The target, an ASCH domain-containing protein from Bacteroidaceae, offers a chemically mixed site. Exposed tryptophans and a tyrosine lie among lysines, arginines and loops with free backbone groups. A binder has to cover the rings while finding partners for the charged and polar atoms it takes away from water. Nothing here rests on a binding measurement: every structure and every effect is a prediction.

Target sequence: MEKKKVVLMLSKAFPKRMSNAGEPTNFAEKLSSGEKKHTIRANLAWWQKKAELINSGKAYLSIRQWEGMPYRSKQIEIARFDKISIQPLIIGDAESWKEDVCQVWDNESQRFKMSKLSEVAQNDGLPFDVFKEWFLPYDNSQTMAIVHFTEFKY

The starting design, a helical minibinder of 78 residues: NEEEKELIEELKFIIKLAEQGNEDQKEDVMDRAVIAYRAYKKLKARGLDSKEAEKLVKKMLKALKEFDEDFNEKDLEQ

The two are predicted to dock like this:
Amino acid sequence: MEKKKVVLMLSKAFPKRMSNAGEPTNFAEKLSSGEKKHTIRANLAWWQKKAELINSGKAYLSIRQWEGMPYRSKQIEIARFDKISIQPLIIGDAESWKEDVCQVWDNESQRFKMSKLSEVAQNDGLPFDVFKEWFLPYDNSQTMAIVHFTEFKY
Amino acid sequence: NEEEKELIEELKFIIKLAEQGNEDQKEDVMDRAVIAYRAYKKLKARGLDSKEAEKLVKKMLKALKEFDEDFNEKDLEQ
Repeated sequence: MEKKKVVLMLSKAFPKRMSNAGEPTNFAEKLSSGEKKHTIRANLAWWQKKAELINSGKAYLSIRQWEGMPYRSKQIEIARFDKISIQPLIIGDAESWKEDVCQVWDNESQRFKMSKLSEVAQNDGLPFDVFKEWFLPYDNSQTMAIVHFTEFKY
Repeated sequence: NEEEKELIEELKFIIKLAEQGNEDQKEDVMDRAVIAYRAYKKLKARGLDSKEAEKLVKKMLKALKEFDEDFNEKDLEQ
């Protein structure tokens, strides 16, 4: 029986709105080396549901990149995962960025705990300044999903 | 006003992608939908009501239900 797939796209190049637009992210290499331990997505509920499917053995995570232009080329699979974990994340406002803090849900204590935003950026495979620029358009008051590819957890 | 224009274009793009029905784009569509929905709510809370954006949000929700059978509108209100 073939498992269902859950596709997750990783950018090959930084988006046009960034100061380093068009430069390679090197996410495939960072994923392969273990430097990139996770990705961050906005739809927490969707990912919590998909993590249940993946961890139950009904699905697998398919990490893919566009071969060429996004939405106008083939997707190529660069990794597969049969287990993932989700941690809710609140990045916060400008003060949180200044103080290098965020809140990450700790499953053991069942509450949000303070973590370093710079550590989250590093584990996401991004220099801190680049990470800040990447997530600047996101609503910092809302919960996001850390999608862990490895056994690492905050 | 520029913020409203950007939101409207993003909502149209999300609807287009959802209506194409490509299963391999589902995560991307659902992630974009949450971001756009939050942006819409933020505009509305600031008193910058947009009838066009409201219409497109409703159209997006309908398209998402057809695209993902597990979709629940409450998922966007996190």

Helix 2 of the binder forms most of the modelled interface, running from the target's W46 and W47 past its R41 to its Y138 and Q142. Helix 1 reaches the target's Y71, and aspartates near the binder's C-terminus meet the target's W46 and K49. Mutations always refer to the binder. Each design is built on and compared with the reference, the best design so far, which is initially the starting sequence.

The first design combines L17P and D68N. L17, in helix 1, rests against target Y71, and loop residue D68 hydrogen bonds to target W46. Of the two, reference and variant, the reference is predicted to be by far the better binder. The variant has no reliable bound arrangement. Proline may disrupt the helix, and asparagine is a weaker hydrogen bond acceptor than aspartate, but their effects cannot be separated.

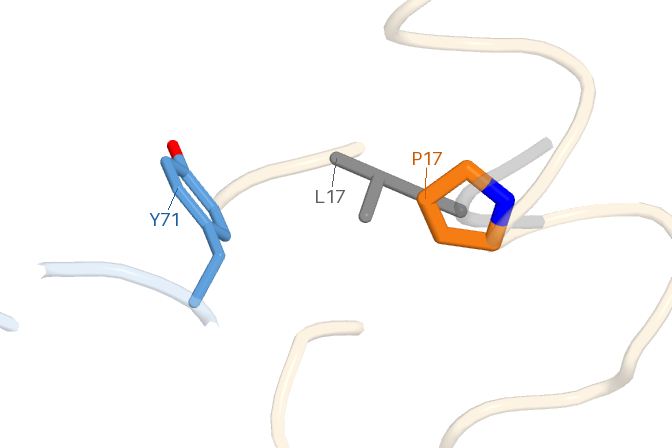
L17P near target Y71, overlaid on the reference pose, with the old side chain gray, the new one orange and target residues blue. Only one of the repeated predictions is pictured each time, with dashes for its possible hydrogen bonds; some don't hold up in repeat predictions, and the text doesn't count them.

Next come D24T and D31E. Loop residue D24 forms salt bridges with target K5 and R64 and touches target V7. D31, in helix 2, lies against target R41 and A42 and hydrogen bonds to the backbone of target A42 and N43. With these mutations, the binder is expected to bind much less strongly. It cannot be placed with confidence. Lost charge pairing at 24 or excess length at 31 could be responsible.

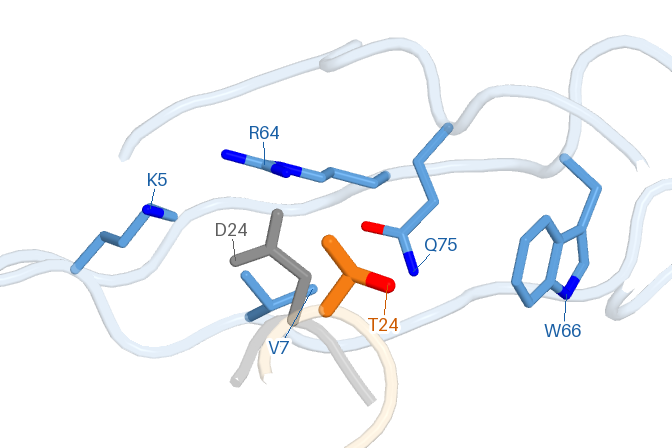
D24T overlaid on the reference pose, near target K5, V7 and R64.

D24N alone replaces the carboxylate facing target K5 and R64 with an amide of similar shape. Versus the reference, its predicted binding is far worse. No dependable complex emerges, which suggests that the starting interface, with nothing else changed, relies on those salt bridges.

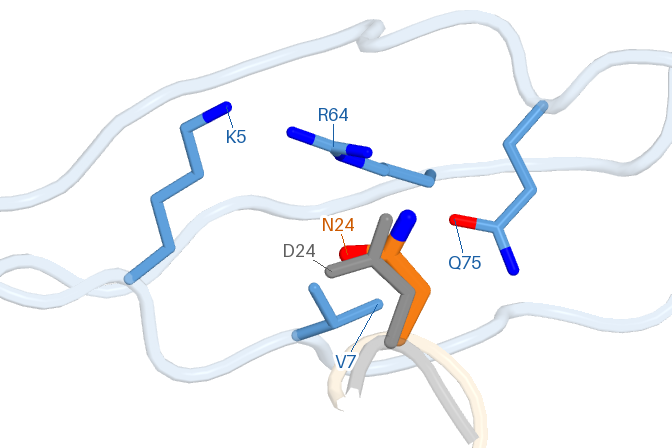
D24N with target K5, V7, R64 and Q75.

The following design pairs K26W with Q78M. K26, in helix 2, leans on target W46, while the terminal Q78 only grazes target L44, A45 and Q142. The predicted advantage lies with the reference, by a wide margin. The variant's position is uncertain. A second indole may crowd target W46, or methionine may suit the polar loop edge poorly.

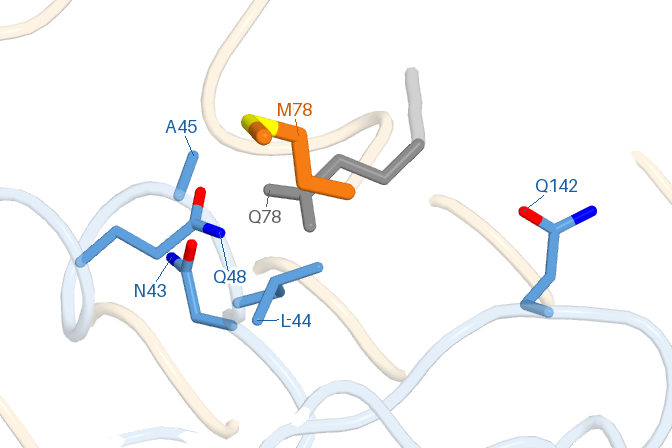
Q78M overlaid on the reference pose, near target L44, A45 and Q142.

E27V changes a helix 2 glutamate that lies against target R41, W46 and W47, with a salt bridge to the arginine and a hydrogen bond to the latter tryptophan. This mutation is predicted to weaken binding greatly. The model finds no convincing placement. Valine is short and nonpolar, so it presumably supplies neither the reach nor the charge this spot needs.

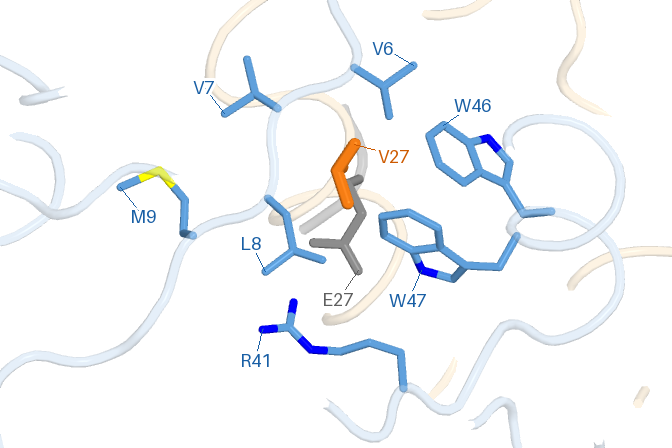
E27V with target residues including R41, W46 and W47.

D24N now appears together with Q78N, changing the partner of target K5 and R64 and the terminal residue that brushes target L44, A45 and Q142. Against the reference, this design is predicted to bind better, and both mutations are carried forward. N24 keeps its contact with target V7 but loses the salt bridges, and N78 adds only a faint touch on target T143. Since D24N alone fared so badly, Q78N makes the difference in this background, although these contacts do not show how. Whether D24N contributes anything remains open.

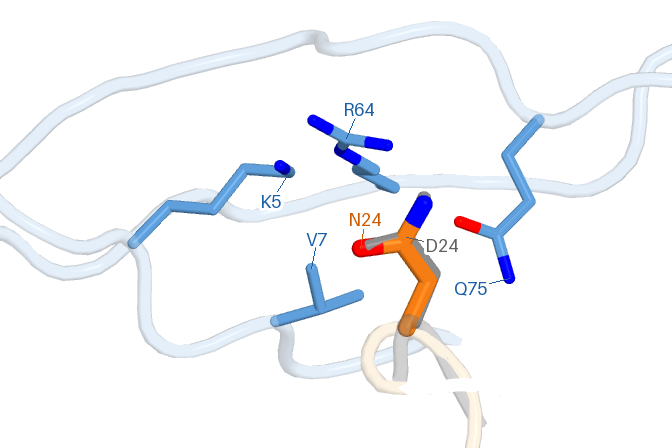
D24N beside target K5, V7, R64 and Q75.

K26V puts a small branched side chain where the lysine leans on target W46. Of the two, the variant is the better predicted binder, and it becomes the reference. V26 still touches the indole. Elsewhere, binder E23 gains a salt bridge and N24 a hydrogen bond with target K5, and the E27 backbone bonds to target N43. The M30 backbone gives up its bond to that asparagine, Q25 leaves target W66, and D31 sits less closely on target A42. A compact nonpolar group probably suits the ring, and removing a positive charge near a basic surface may help the binder settle.

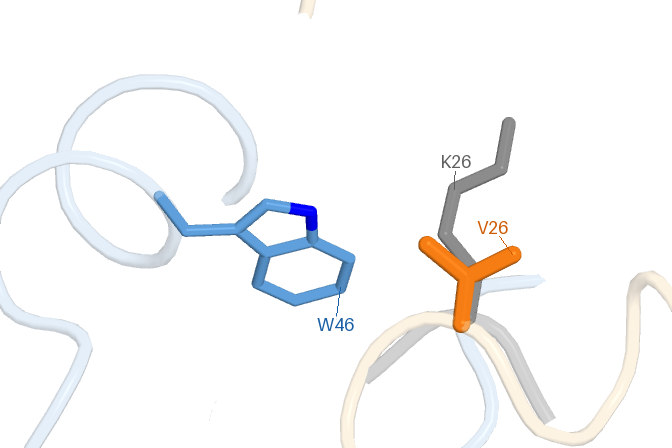
K26V next to target W46.

I8K alters a helix 1 residue with no persistent target contact. The mutated binder is expected to bind much less strongly. K8 makes no lasting contact either, yet the hydrogen bond from N24 to target K5 disappears. The effect is likely indirect, perhaps because isoleucine helps hold the binder's helices together.

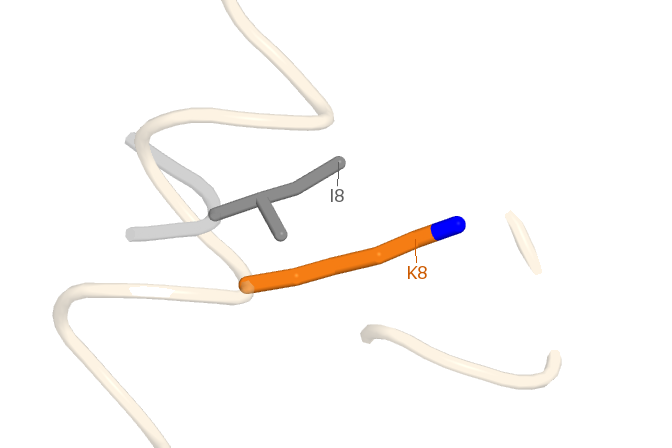
I8K, with no target residue close enough to be drawn.

Q25L replaces a loop glutamine that only skims target W66, Y71 and Q75. Versus the reference, the computed binding is far worse. L25 does nestle against target W66 and Y71, so the contacts do not explain the result. Added hydrophobic contact is evidently no guarantee of a better prediction.

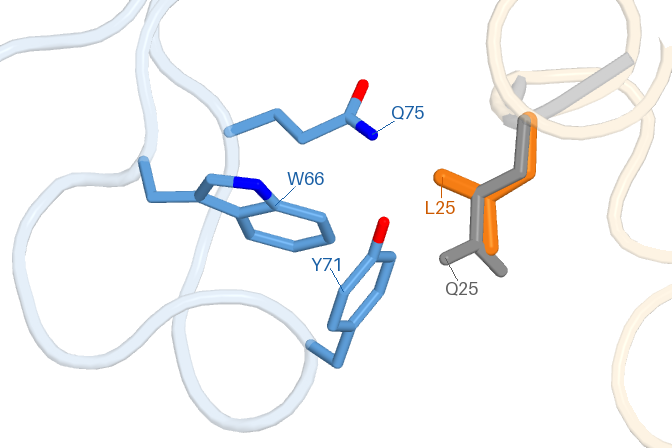
Q25L with target W66, Y71 and Q75.

N24Q lengthens the amide that hydrogen bonds to target K5 and touches target V7. The reference is predicted to be much the better of the two. Q24 retains the valine contact and makes a backbone hydrogen bond with target Q75, but no longer bonds to target K5. D31 engages target A42 and N43 more, while E23 loses its salt bridge and E27 its bonds to target N43. The extra methylene seems to shift the loop and the start of helix 2.

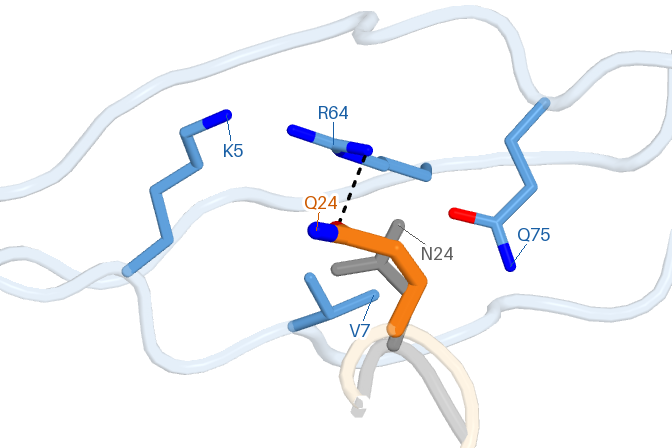
N24Q among target K5, V7, R64 and Q75.

R38M changes the helix 2 arginine that lies along target D139 and Q142 and hydrogen bonds to the backbone of target T143. The mutation is predicted to make binding much weaker. M38 preserves the side-chain contacts but not the hydrogen bond. Further along, E27 loses its bonds to target N43 and W47, although Q25 reaches target W66 and D68 pairs with target K50. The guanidinium probably pins this end of the helix in a way methionine cannot.

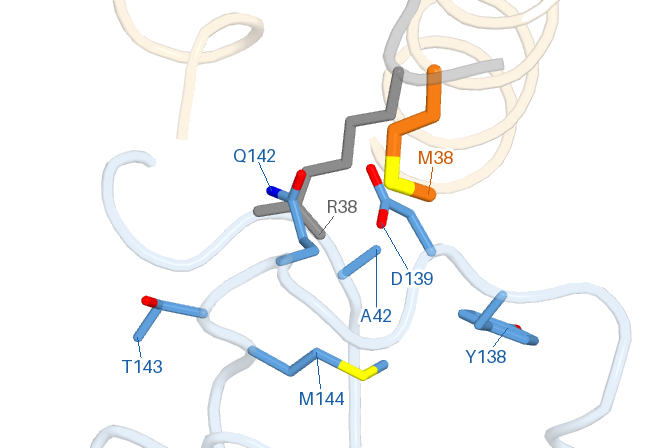
R38M near target D139, Q142 and T143.

F13Y and E23K come together. F13, in helix 1, contacts target Y71, and loop residue E23 forms the salt bridge with target K5. Compared with the reference, the pair is expected to bind far worse. Y13 keeps its ring contact, but K23 finds no steady partner. N24 loses target K5 and E27 loses target N43, while Q25 moves against target W66 and Y71. Repulsion between the lysines is a plausible cause, though the tyrosine may contribute.

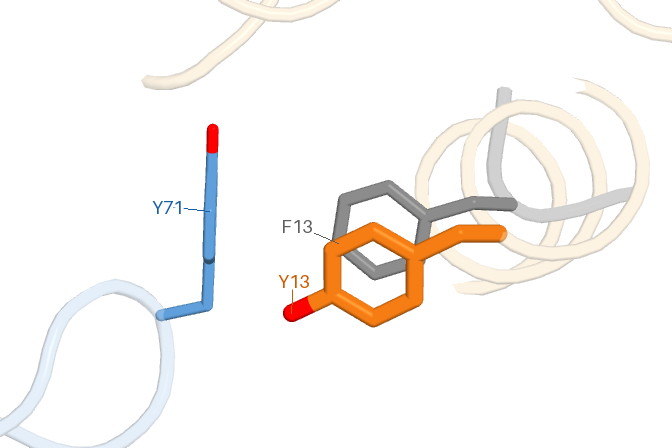
F13Y beside target Y71.

D31E and D70E each lengthen an acid. D31 touches target R41 and bonds to the backbone of target A42. Loop residue D70 has a backbone hydrogen bond with target K49 and a salt bridge with target K50. Of the two designs, the reference has by far the stronger predicted binding. E70 keeps these interactions, and E31 even adds contact with target A42 and a bond to the backbone of target N43. However, E27 loses its bonds to target N43, and I35 leaves target A42. The longer side chain at 31 may displace its neighbors, but neither mutation is tested alone.

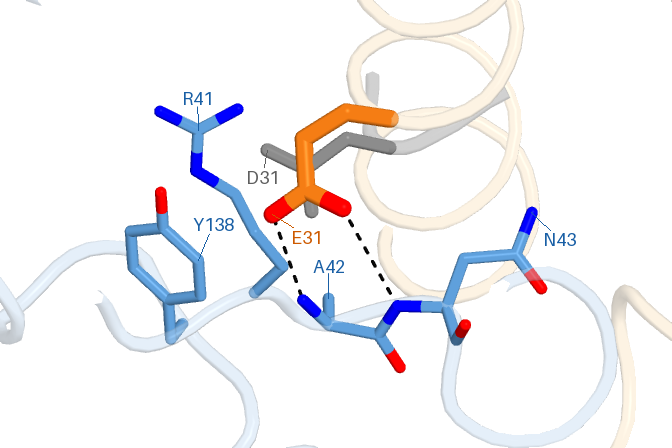
D31E with target R41, A42, N43 and Y138.

E23D shortens the partner of target K5, and R32F accompanies it, replacing a helix 2 arginine that hydrogen bonds to target Y71. So mutated, the binder is predicted to bind far less strongly. Its bound orientation is unresolved. Aspartate may fall short of the lysine, and phenylalanine cannot make the arginine's hydrogen bond; either could matter.

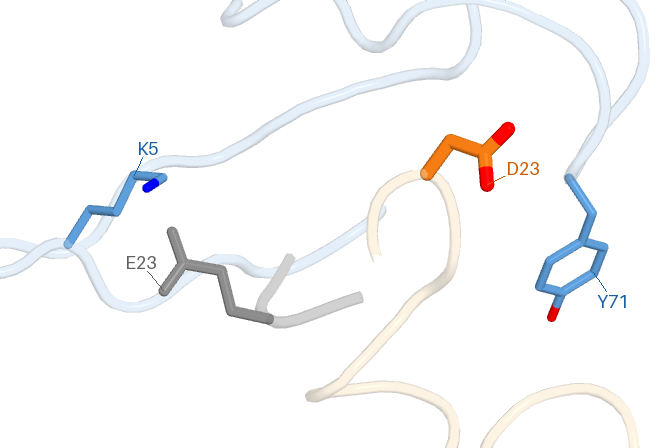
E23D overlaid on the reference pose, with target K5 and Y71.

F13Y is next paired with N24F, changing the ring beside target Y71 and the amide that meets target K5 and V7. Versus the reference, modelled binding is much worse. There is no trustworthy complex to inspect. A phenyl group at 24 is bulky and offers the lysine no hydrogen bond, a possible cause that cannot be separated from F13Y.

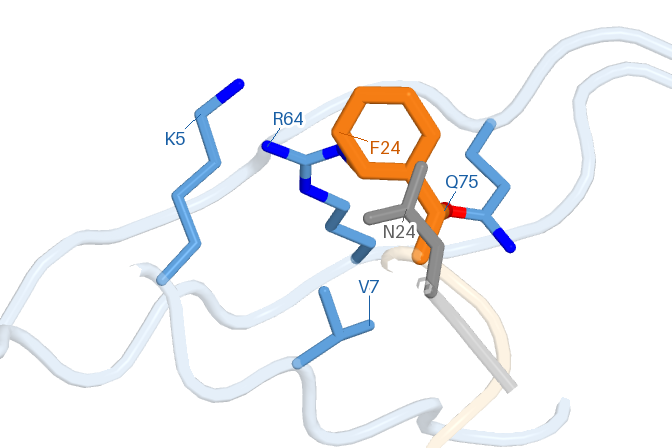
N24F with target K5, V7, R64 and Q75.

E23L alone swaps the glutamate paired with target K5 for a nonpolar residue. The prediction favors the reference by a large margin. The variant settles into no reliable position. This single change supports the inference that the carboxylate at 23 helps secure the loop.

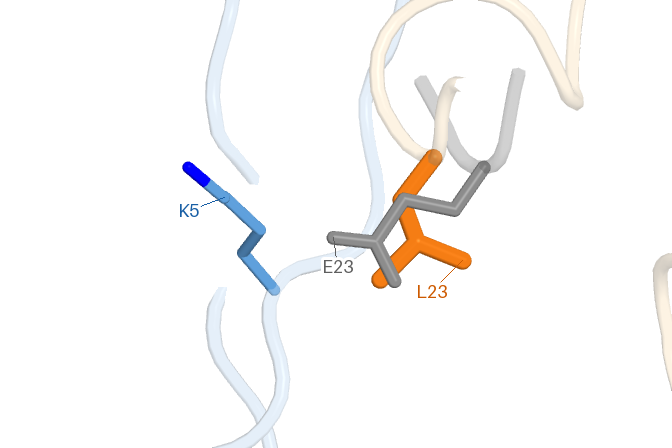
E23L near target K5.

D31Y and R32Y place adjacent rings on helix 2, where the aspartate meets target R41 and A42 and the arginine bonds to target Y71. These mutations are expected to weaken binding sharply. No bound geometry is well supported. Tyrosine may be too large for the spot against the target backbone, or may replace the arginine poorly.

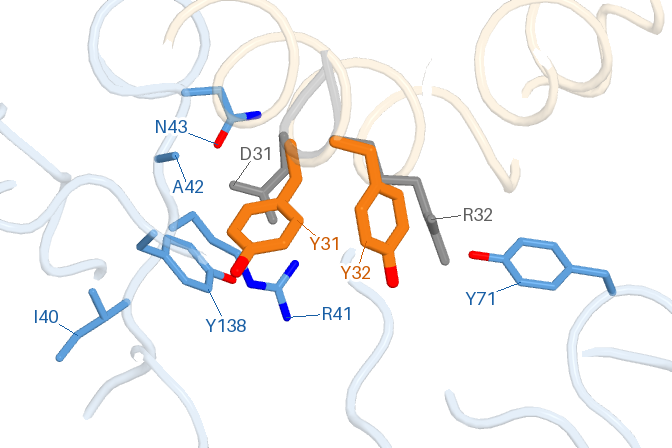
D31Y and R32Y overlaid on the reference pose, near target R41, A42, N43 and Y71.

F13Y and E23S together alter the contact with target Y71 and the salt bridge to target K5. Against the reference, this design is predicted to bind far worse. Its placement is again doubtful. Serine lacks both the charge and the reach of glutamate, which fits the other results at 23. F13Y never appears alone, so its own effect is unknown.

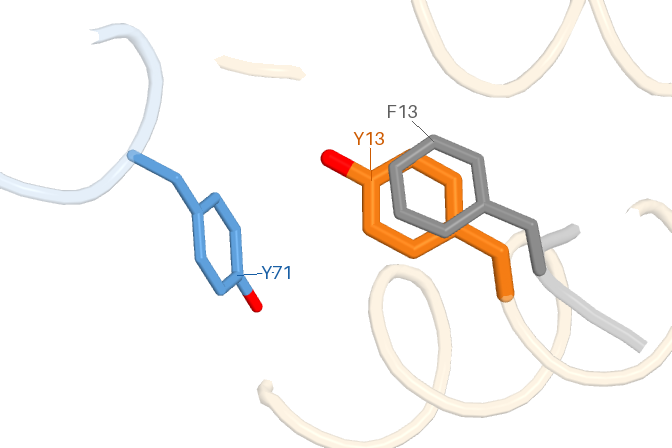
F13Y with target Y71.

The best design overall carries D24N, K26V and Q78N: NEEEKELIEELKFIIKLAEQGNENQVEDVMDRAVIAYRAYKKLKARGLDSKEAEKLVKKMLKALKEFDEDFNEKDLEN

Its predicted binding is far better than that of the starting design, and its interface is modelled with confidence. In this complex, N78 hydrogen bonds to the backbone of target A42 and A45 and rests against target L44, suggesting a role for the short terminal amide.

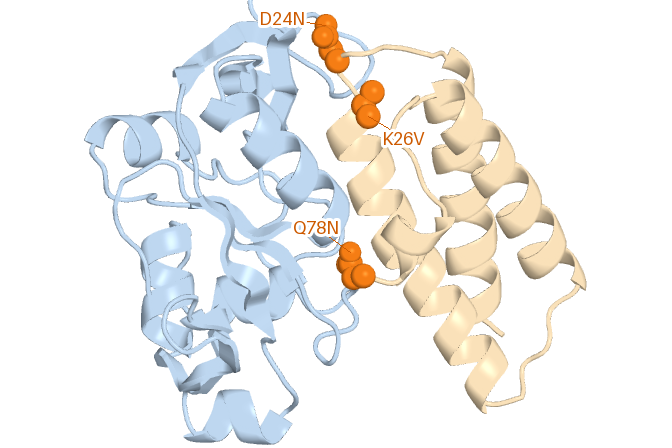
The whole final complex, with the target pale blue, the binder pale orange and the side chains that differ from the start as orange spheres.

For this target, the predictions favor a helix held by polar side chains of the appropriate length: glutamate at 27 for target R41, N43 and W47, aspartate at 31 for the backbone of target A42, and arginine at 38 for the backbone of target T143. They favor compact valine at 26 against target W46, glutamate at 23 with asparagine at 24 facing target K5, and asparagine at 78, without which D24N fared badly. Binder F13, L17, D28 and R32 surround target Y71, V34 and I35 cover target A42, and D68, D70 and D75 meet target W46, K49 and K50, although none of these is tested singly. The predictions argue against nonpolar replacements at 23, 25, 27 and 38, a longer side chain at 24, and lysine at 8, even though it lies away from the target. Above all, they favor keeping the bonds to target K5 and N43, which were repeatedly lost in poorer designs that gained contacts elsewhere.